Engineer: The target is peptidyl-prolyl cis-trans isomerase C: MSKAAARHILVATEAKCLDLKKQIENGTDFAELARKHSTCPSGKQGGALGTFGRGQMVPEFDQVVFSAPVGEVQMVQTQFGYHLVEVTHRAD

The starting minibinder is: SARLRAALREIGLLIHEDSAEGRRLRREKDAIAREFERRGATPAVVRKYRRLLRDFLPYMERRQRELERQ

The two are predicted to dock like this:
């Protein structure tokens, strides 16, 4: 079974999400932004979500996590808001 | 549906258990998830999920506002 580890930052608006993405691209630490801005409890751990299999997250999140290049930050919209997502490991 | 199962899992990841409201939402989410696993996405399960979501979204909004004040 495919497994992935990822971290994320969840915010309420696209504008905030894009602003944080730009800050990361300019060198700001992902984990610090997660601690400051993420509405998810995982923000206290730098946004870490642990390891999960395909199908365990909502489809739009799952699709990105199992297709995106490891280490690249992607933006994903779900019914709960806007996520910045970075896959940290992926294995079959 | 697979979308309902995934949505319940995601709500579970988003609940903070540092308050009575968060702990109540977790208990409600867990009960719905157990019923969903037994019966699938029956009208009763879907109604309970919609009620959970109605309570959960304002909860998330309040947490977001609290975070922005820091």
């Amino acid at each position: 079974m495919s497994k992935a580890a990822a971290r994320h930052i969840l915010v309420a608006t696209e504008a905030k999400c894009l602003d944080l993405k730009k800050q990361i691209e300019n060198g700001t630490d992902f984990a610090e932004l997660a601690r400051k801005h993420s509405t998810c409890p995982s923000g206290k751990q730098g946004g870490a979500l642990g390891t999960f299999g395909r199908g365990q997250m909502v489809p739009e999140f799952d699709q990105v996590v199992f297709s995106a290049p490891v280490g690249e930050v992607q933006m994903v919209q779900t019914q709960f808001g806007y996520h910045l997502v970075e896959v940290t490991h992926r294995a079959d | 549906s697979a979308r309902l199962r995934a949505a319940l899992r995601e709500i579970g990841l988003l609940i903070h258990e540092d308050s009575a409201e968060g702990r109540r939402l977790r208990r409600e989410k867990d009960a719905i998830a157990r019923e969903f696993e037994r019966r699938g996405a029956t009208p009763a399960v879907v109604r309970k999920y919609r009620r959970l979501l109605r309570d959960f979204l304002p909860y998330m909004e309040r947490r977001q506002r609290e975070l922005e004040r820091q």

Where does it sit?

Analyst: Its first and third helices cover a site that includes the target's hydrophobic Leu10, Met57, Val58 and Phe80, bordered by a loop carrying Thr39 and Pro41. All structures and binding outcomes here are computational estimates, and none has been measured. Each step makes one swap in the parent, the best binder so far.

Engineer: What happens with His16 to Asn?

Analyst: Computed binding goes down. In the parent, this loop histidine hydrogen-bonds to the target's Thr39 backbone and rests against Pro41. The variant cannot be placed reliably, but asparagine may be too short to do both jobs.

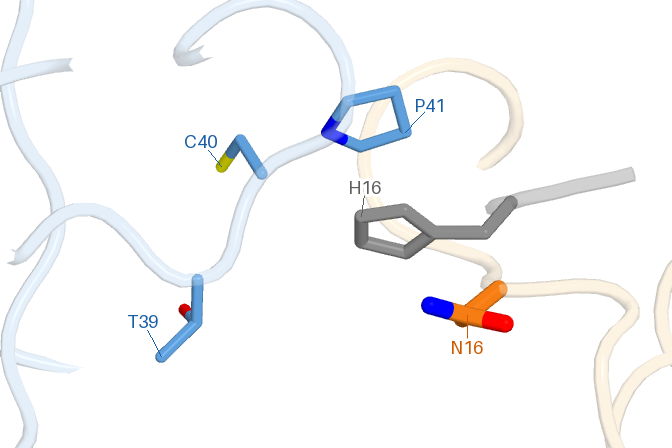
His16 to Asn beside target Thr39, Cys40 and Pro41, with the old side chain gray, the new one orange and target residues blue. Throughout, dashed lines are the polar contacts of just the one model drawn; the description keeps to bonds found in a majority of the models.

Engineer: And Leu57 to Ile, in the third helix?

Analyst: It is strongly disfavored by the calculation. The leucine lies against the target's Phe80, and the variant's position is uncertain. Isoleucine is equally hydrophobic but branches nearer the backbone, which could spoil the fit or the helix.

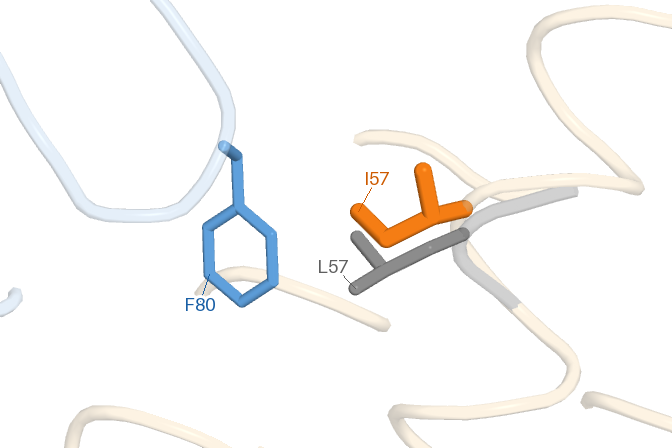
Leu57 to Ile near target Phe80, with the variant overlaid on the parent's pose.

Engineer: Ile11 to Lys, in the first helix?

Analyst: That is expected to hurt badly. Ile11 also touches the target's Phe80. No dependable binding arrangement emerges with lysine, perhaps because a charge is costly in this greasy contact.

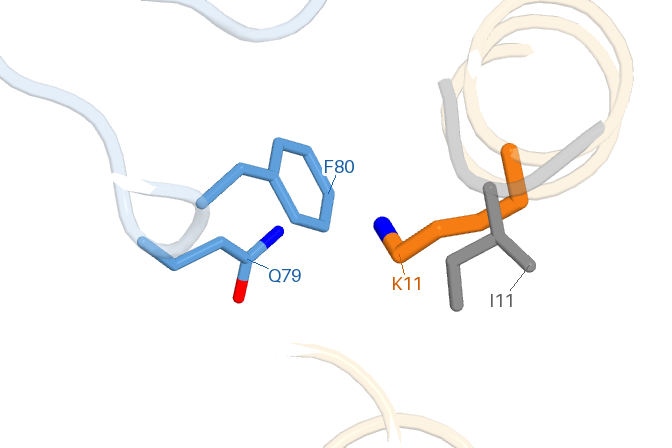
Ile11 to Lys near target Gln79 and Phe80.

Engineer: What about Leu13 to Met?

Analyst: The modelled interface deteriorates. Leu13, in the first helix, sits against the target's Met57. The variant's placement is doubtful, so I can only suggest that flexible methionine fits less snugly.

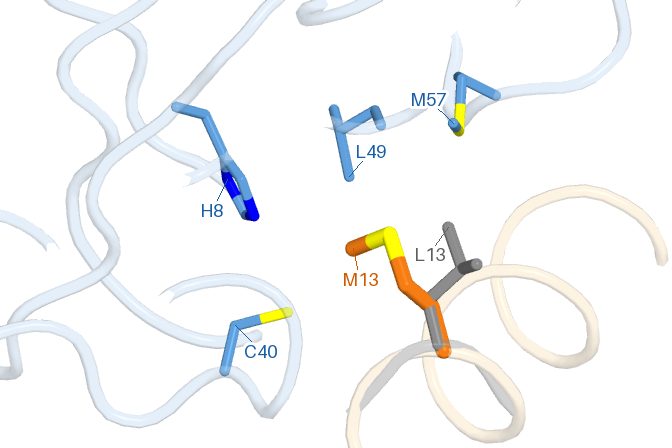
Leu13 to Met, overlaid on the parent's pose, near target His8, Cys40, Leu49 and Met57.

Engineer: Arg9 to Ala, on the same helix?

Analyst: The calculation disfavors it. Arginine lies along the target's Gln56 and hydrogen-bonds to its backbone. Alanine has neither the reach nor a side-chain donor, a plausible explanation, though the prediction does not settle where this variant sits.

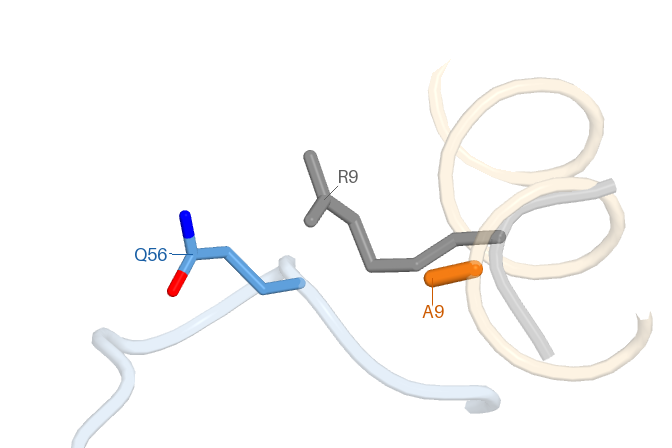
Arg9 to Ala beside target Gln56.

Engineer: Its neighbor, Glu10 to Met?

Analyst: Computed binding goes up sharply, and this becomes the parent. Glutamate hydrogen-bonds to the target's His83 while lying against Val58 and Phe80. Methionine gives up that bond, keeps both nonpolar contacts and adds target Met57 and Phe61. The pocket apparently prefers a hydrophobic chain to a buried charge, even one with a partner.

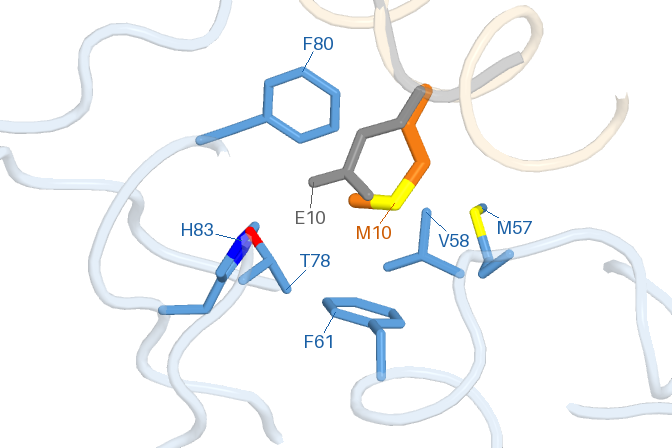
Glu10 to Met among target Met57, Val58, Phe61, Thr78, Phe80 and His83.

Engineer: How does Met60 to Asp fare, in the third helix?

Analyst: The modelled interface deteriorates severely. Methionine touches the target's Leu10 and Phe80, whereas aspartate only grazes Phe80. The binder's Met10 also loses target Met57. A negative charge beside these nonpolar residues is probably hard to accommodate.

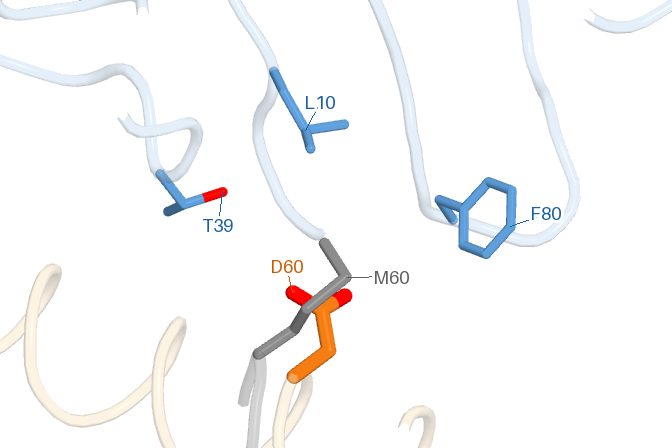
Met60 to Asp near target Leu10, Thr39 and Phe80.

Engineer: Ala7 to Phe, back in the first helix?

Analyst: It is expected to hurt. Alanine just brushes the target's Val58, Gln79 and Phe80, while the ring engages all three plus Pro59. But binder Ala6 loses target Val58, Met10 loses target Met57, and Tyr49 loses its hydrogen bond to target Gln79. The bulk seems to displace its neighbors.

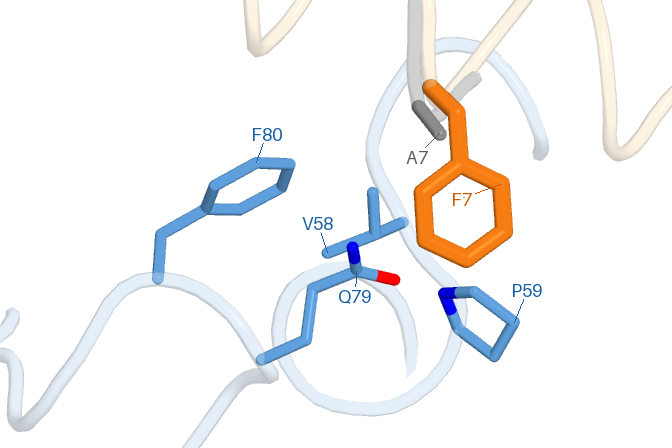
Ala7 to Phe against target Val58, Pro59, Gln79 and Phe80.

Engineer: What does Leu13 to Tyr do?

Analyst: Computed binding falls. Tyrosine keeps the target's Met57 and reaches its Leu49. Binder Arg9 regains its bond to the target's Gln56 backbone, while Tyr49 loses its bond to target Gln79. This mix does not clearly explain the decline.

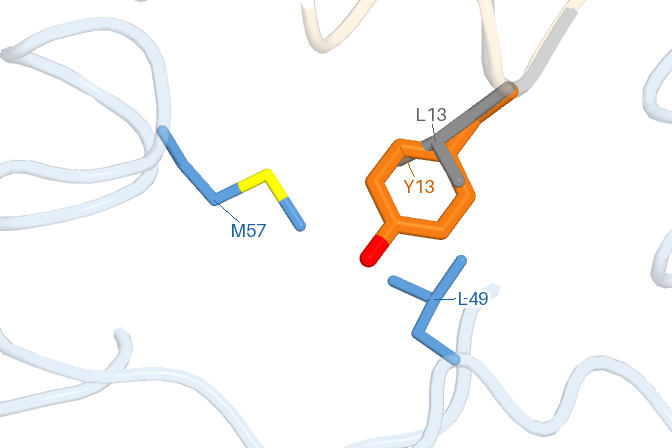
Leu13 to Tyr beside target Leu49 and Met57.

Engineer: And Leu13 to His?

Analyst: The calculation disfavors it heavily. Histidine trades the target's Met57 for Leu49, and binder Leu53 picks up target Phe80. Taken with methionine and tyrosine, this suggests that leucine's shape suits Met57, and that a polar ring leaving that contact is especially costly.

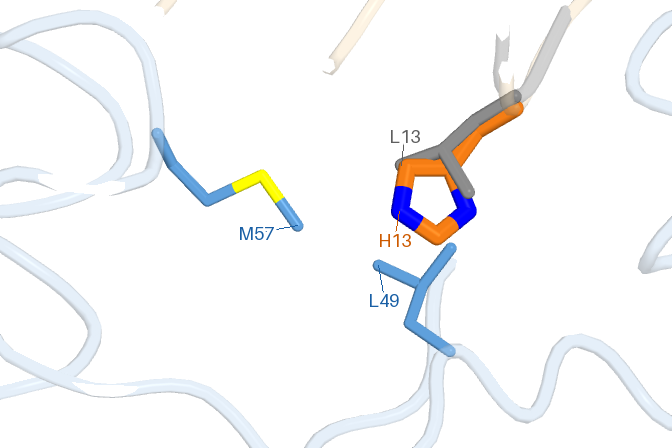
Leu13 to His near target Leu49 and Met57.

Engineer: Leu67 to Tyr, near the end of the third helix?

Analyst: The modelled interface gets worse. Leucine rests on the target's Thr39, and tyrosine keeps that contact while adding Ser38. The contacts alone do not account for the result.

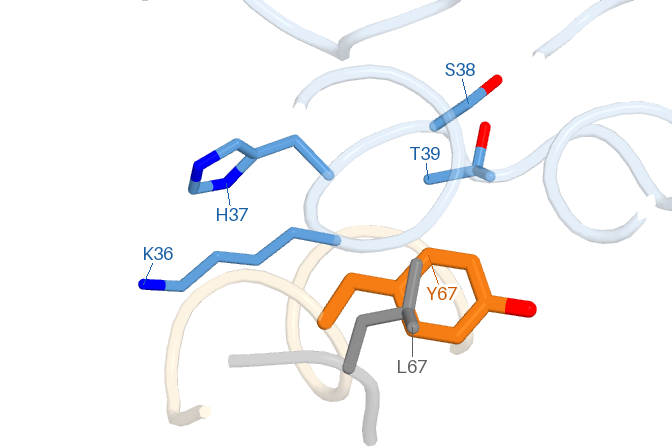
Leu67 to Tyr beside target Lys36, His37, Ser38 and Thr39.

Engineer: What about Met60 to Asn?

Analyst: It is favored by the calculation and is carried forward alongside Met10. Asparagine leaves the target's Leu10 and Phe80 to nestle against Thr39 and hydrogen-bond with it. Binder Tyr49 and Leu53 now pack against target Gln79, and Leu53 against Phe80 too, although Ala6 loses target Val58 and Gln64 loses target Thr39.

Aspartate is nearly the same size, so its decline probably reflects charge or poorer hydrogen bonding more than the missing methionine.

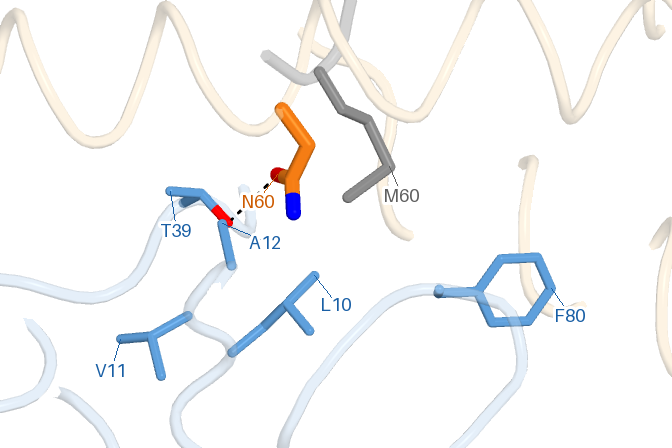
Met60 to Asn near target Leu10, Val11, Ala12, Thr39 and Phe80.

Engineer: On that parent, Leu67 to Lys?

Analyst: Computed binding drops steeply. Lysine keeps the leucine's current contacts with target His37 and Thr39 and bonds to the target's Arg35 backbone. Farther away, binder Ala6, Arg9 and Met10 gain contacts, but Met10 loses target Met57 and Tyr49 loses target Gln79 entirely. The new bond may come with an unfavorable shift of the whole binder.

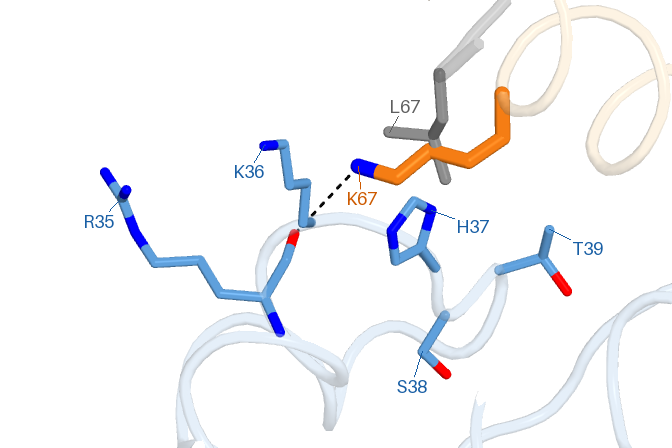
Leu67 to Lys along target Arg35, Lys36, His37, Ser38 and Thr39.

Engineer: Ala6 to Val, in the first helix?

Analyst: That is expected to hurt considerably. Valine keeps the target's Met57 and adds Gln56, while binder Arg9 and Gln64 also gain contacts. Yet binder Met10 and Leu13 both lose target Met57, and Tyr49 loses its bond to target Gln79. The branched side chain probably props the helix away from the surface.

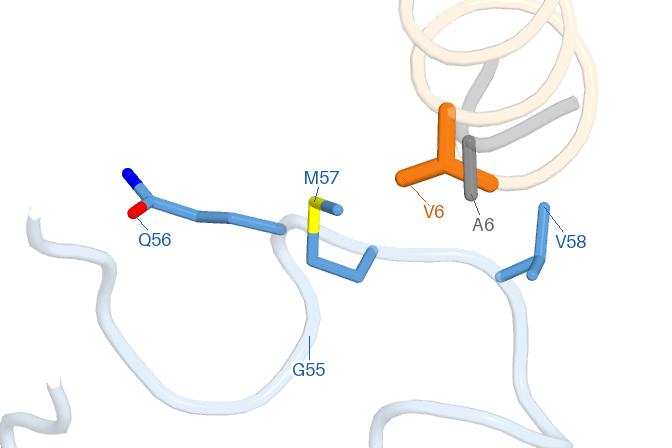
Ala6 to Val beside target Gly55, Gln56, Met57 and Val58.

Engineer: And Met10 to Glu?

Analyst: The modelled interface deteriorates greatly. Methionine contacts the target's Met57, Val58, Phe61 and Phe80, and restoring glutamate leaves no trustworthy pose. The pocket's apparent preference for a hydrophobic chain holds with binder Asn60 present.

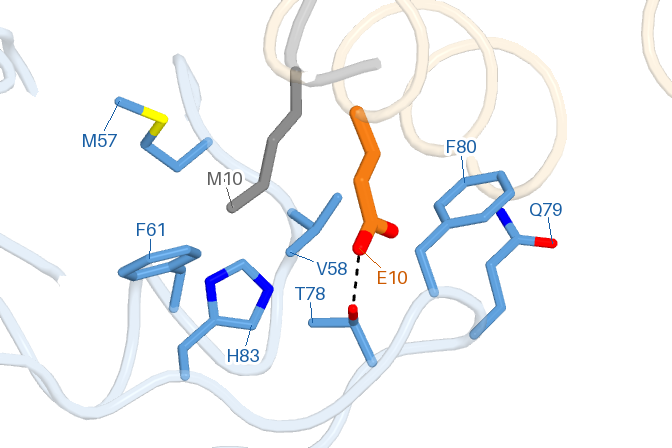
Met10 to Glu among target Met57, Val58, Phe61, Thr78, Gln79, Phe80 and His83.

Engineer: Ile11 to Val?

Analyst: Computed binding is essentially unchanged, so the parent stays. Both side chains touch the target's Phe80. Given the lysine result, being nonpolar seems to matter more here than the extra carbon.

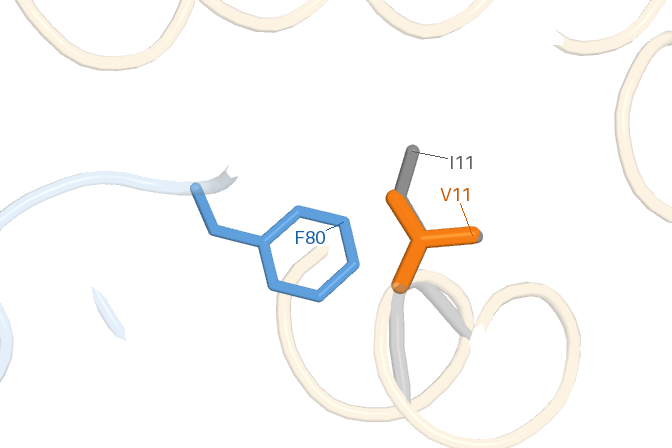
Ile11 to Val beside target Phe80.

Engineer: Which design comes out best overall?

Analyst: The one with Glu10 to Met and Met60 to Asn: SARLRAALRMIGLLIHEDSAEGRRLRREKDAIAREFERRGATPAVVRKYRRLLRDFLPYNERRQRELERQ

Its interface is confidently modelled, and its predicted binding is far better than the start's.

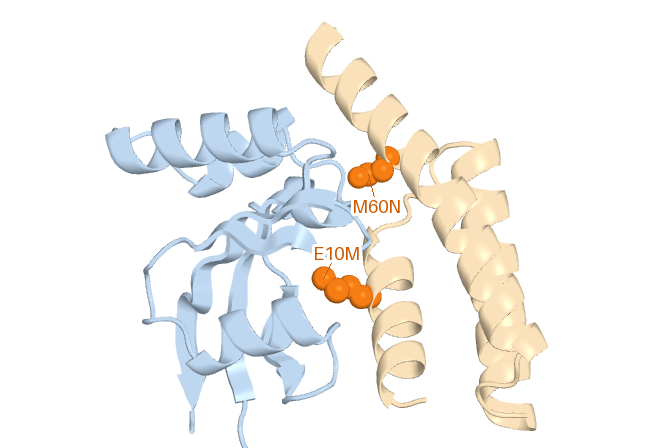
The final complex, with the target pale blue, the binder pale orange and the side chains that differ from the start as orange spheres.

Engineer: So what does this target want from a binder?

Analyst: The predictions favor a hydrophobic center, with binder Met10 in the pocket of target Met57, Val58, Phe61 and Phe80. Around it they favor leucine at binder 13 against target Met57, and leucine at 57 and isoleucine or valine at 11 against target Phe80. Binder Leu14, Leu53 and Phe56 also touch that ring, though their importance is untested.

At the rim, they favor binder Asn60 and His16 hydrogen-bonding to target Thr39, Leu67 resting beside it, and Arg9 along target Gln56. Binder Tyr49's bond to target Gln79 disappears in several disfavored variants, so it may be worth preserving.

They disfavor the charges tried at binder positions 10, 11, 60 and 67, rings at 13 and 67, and the bulkier replacements for Ala6 and Ala7. An added contact is not expected to help if it disturbs the packing already there.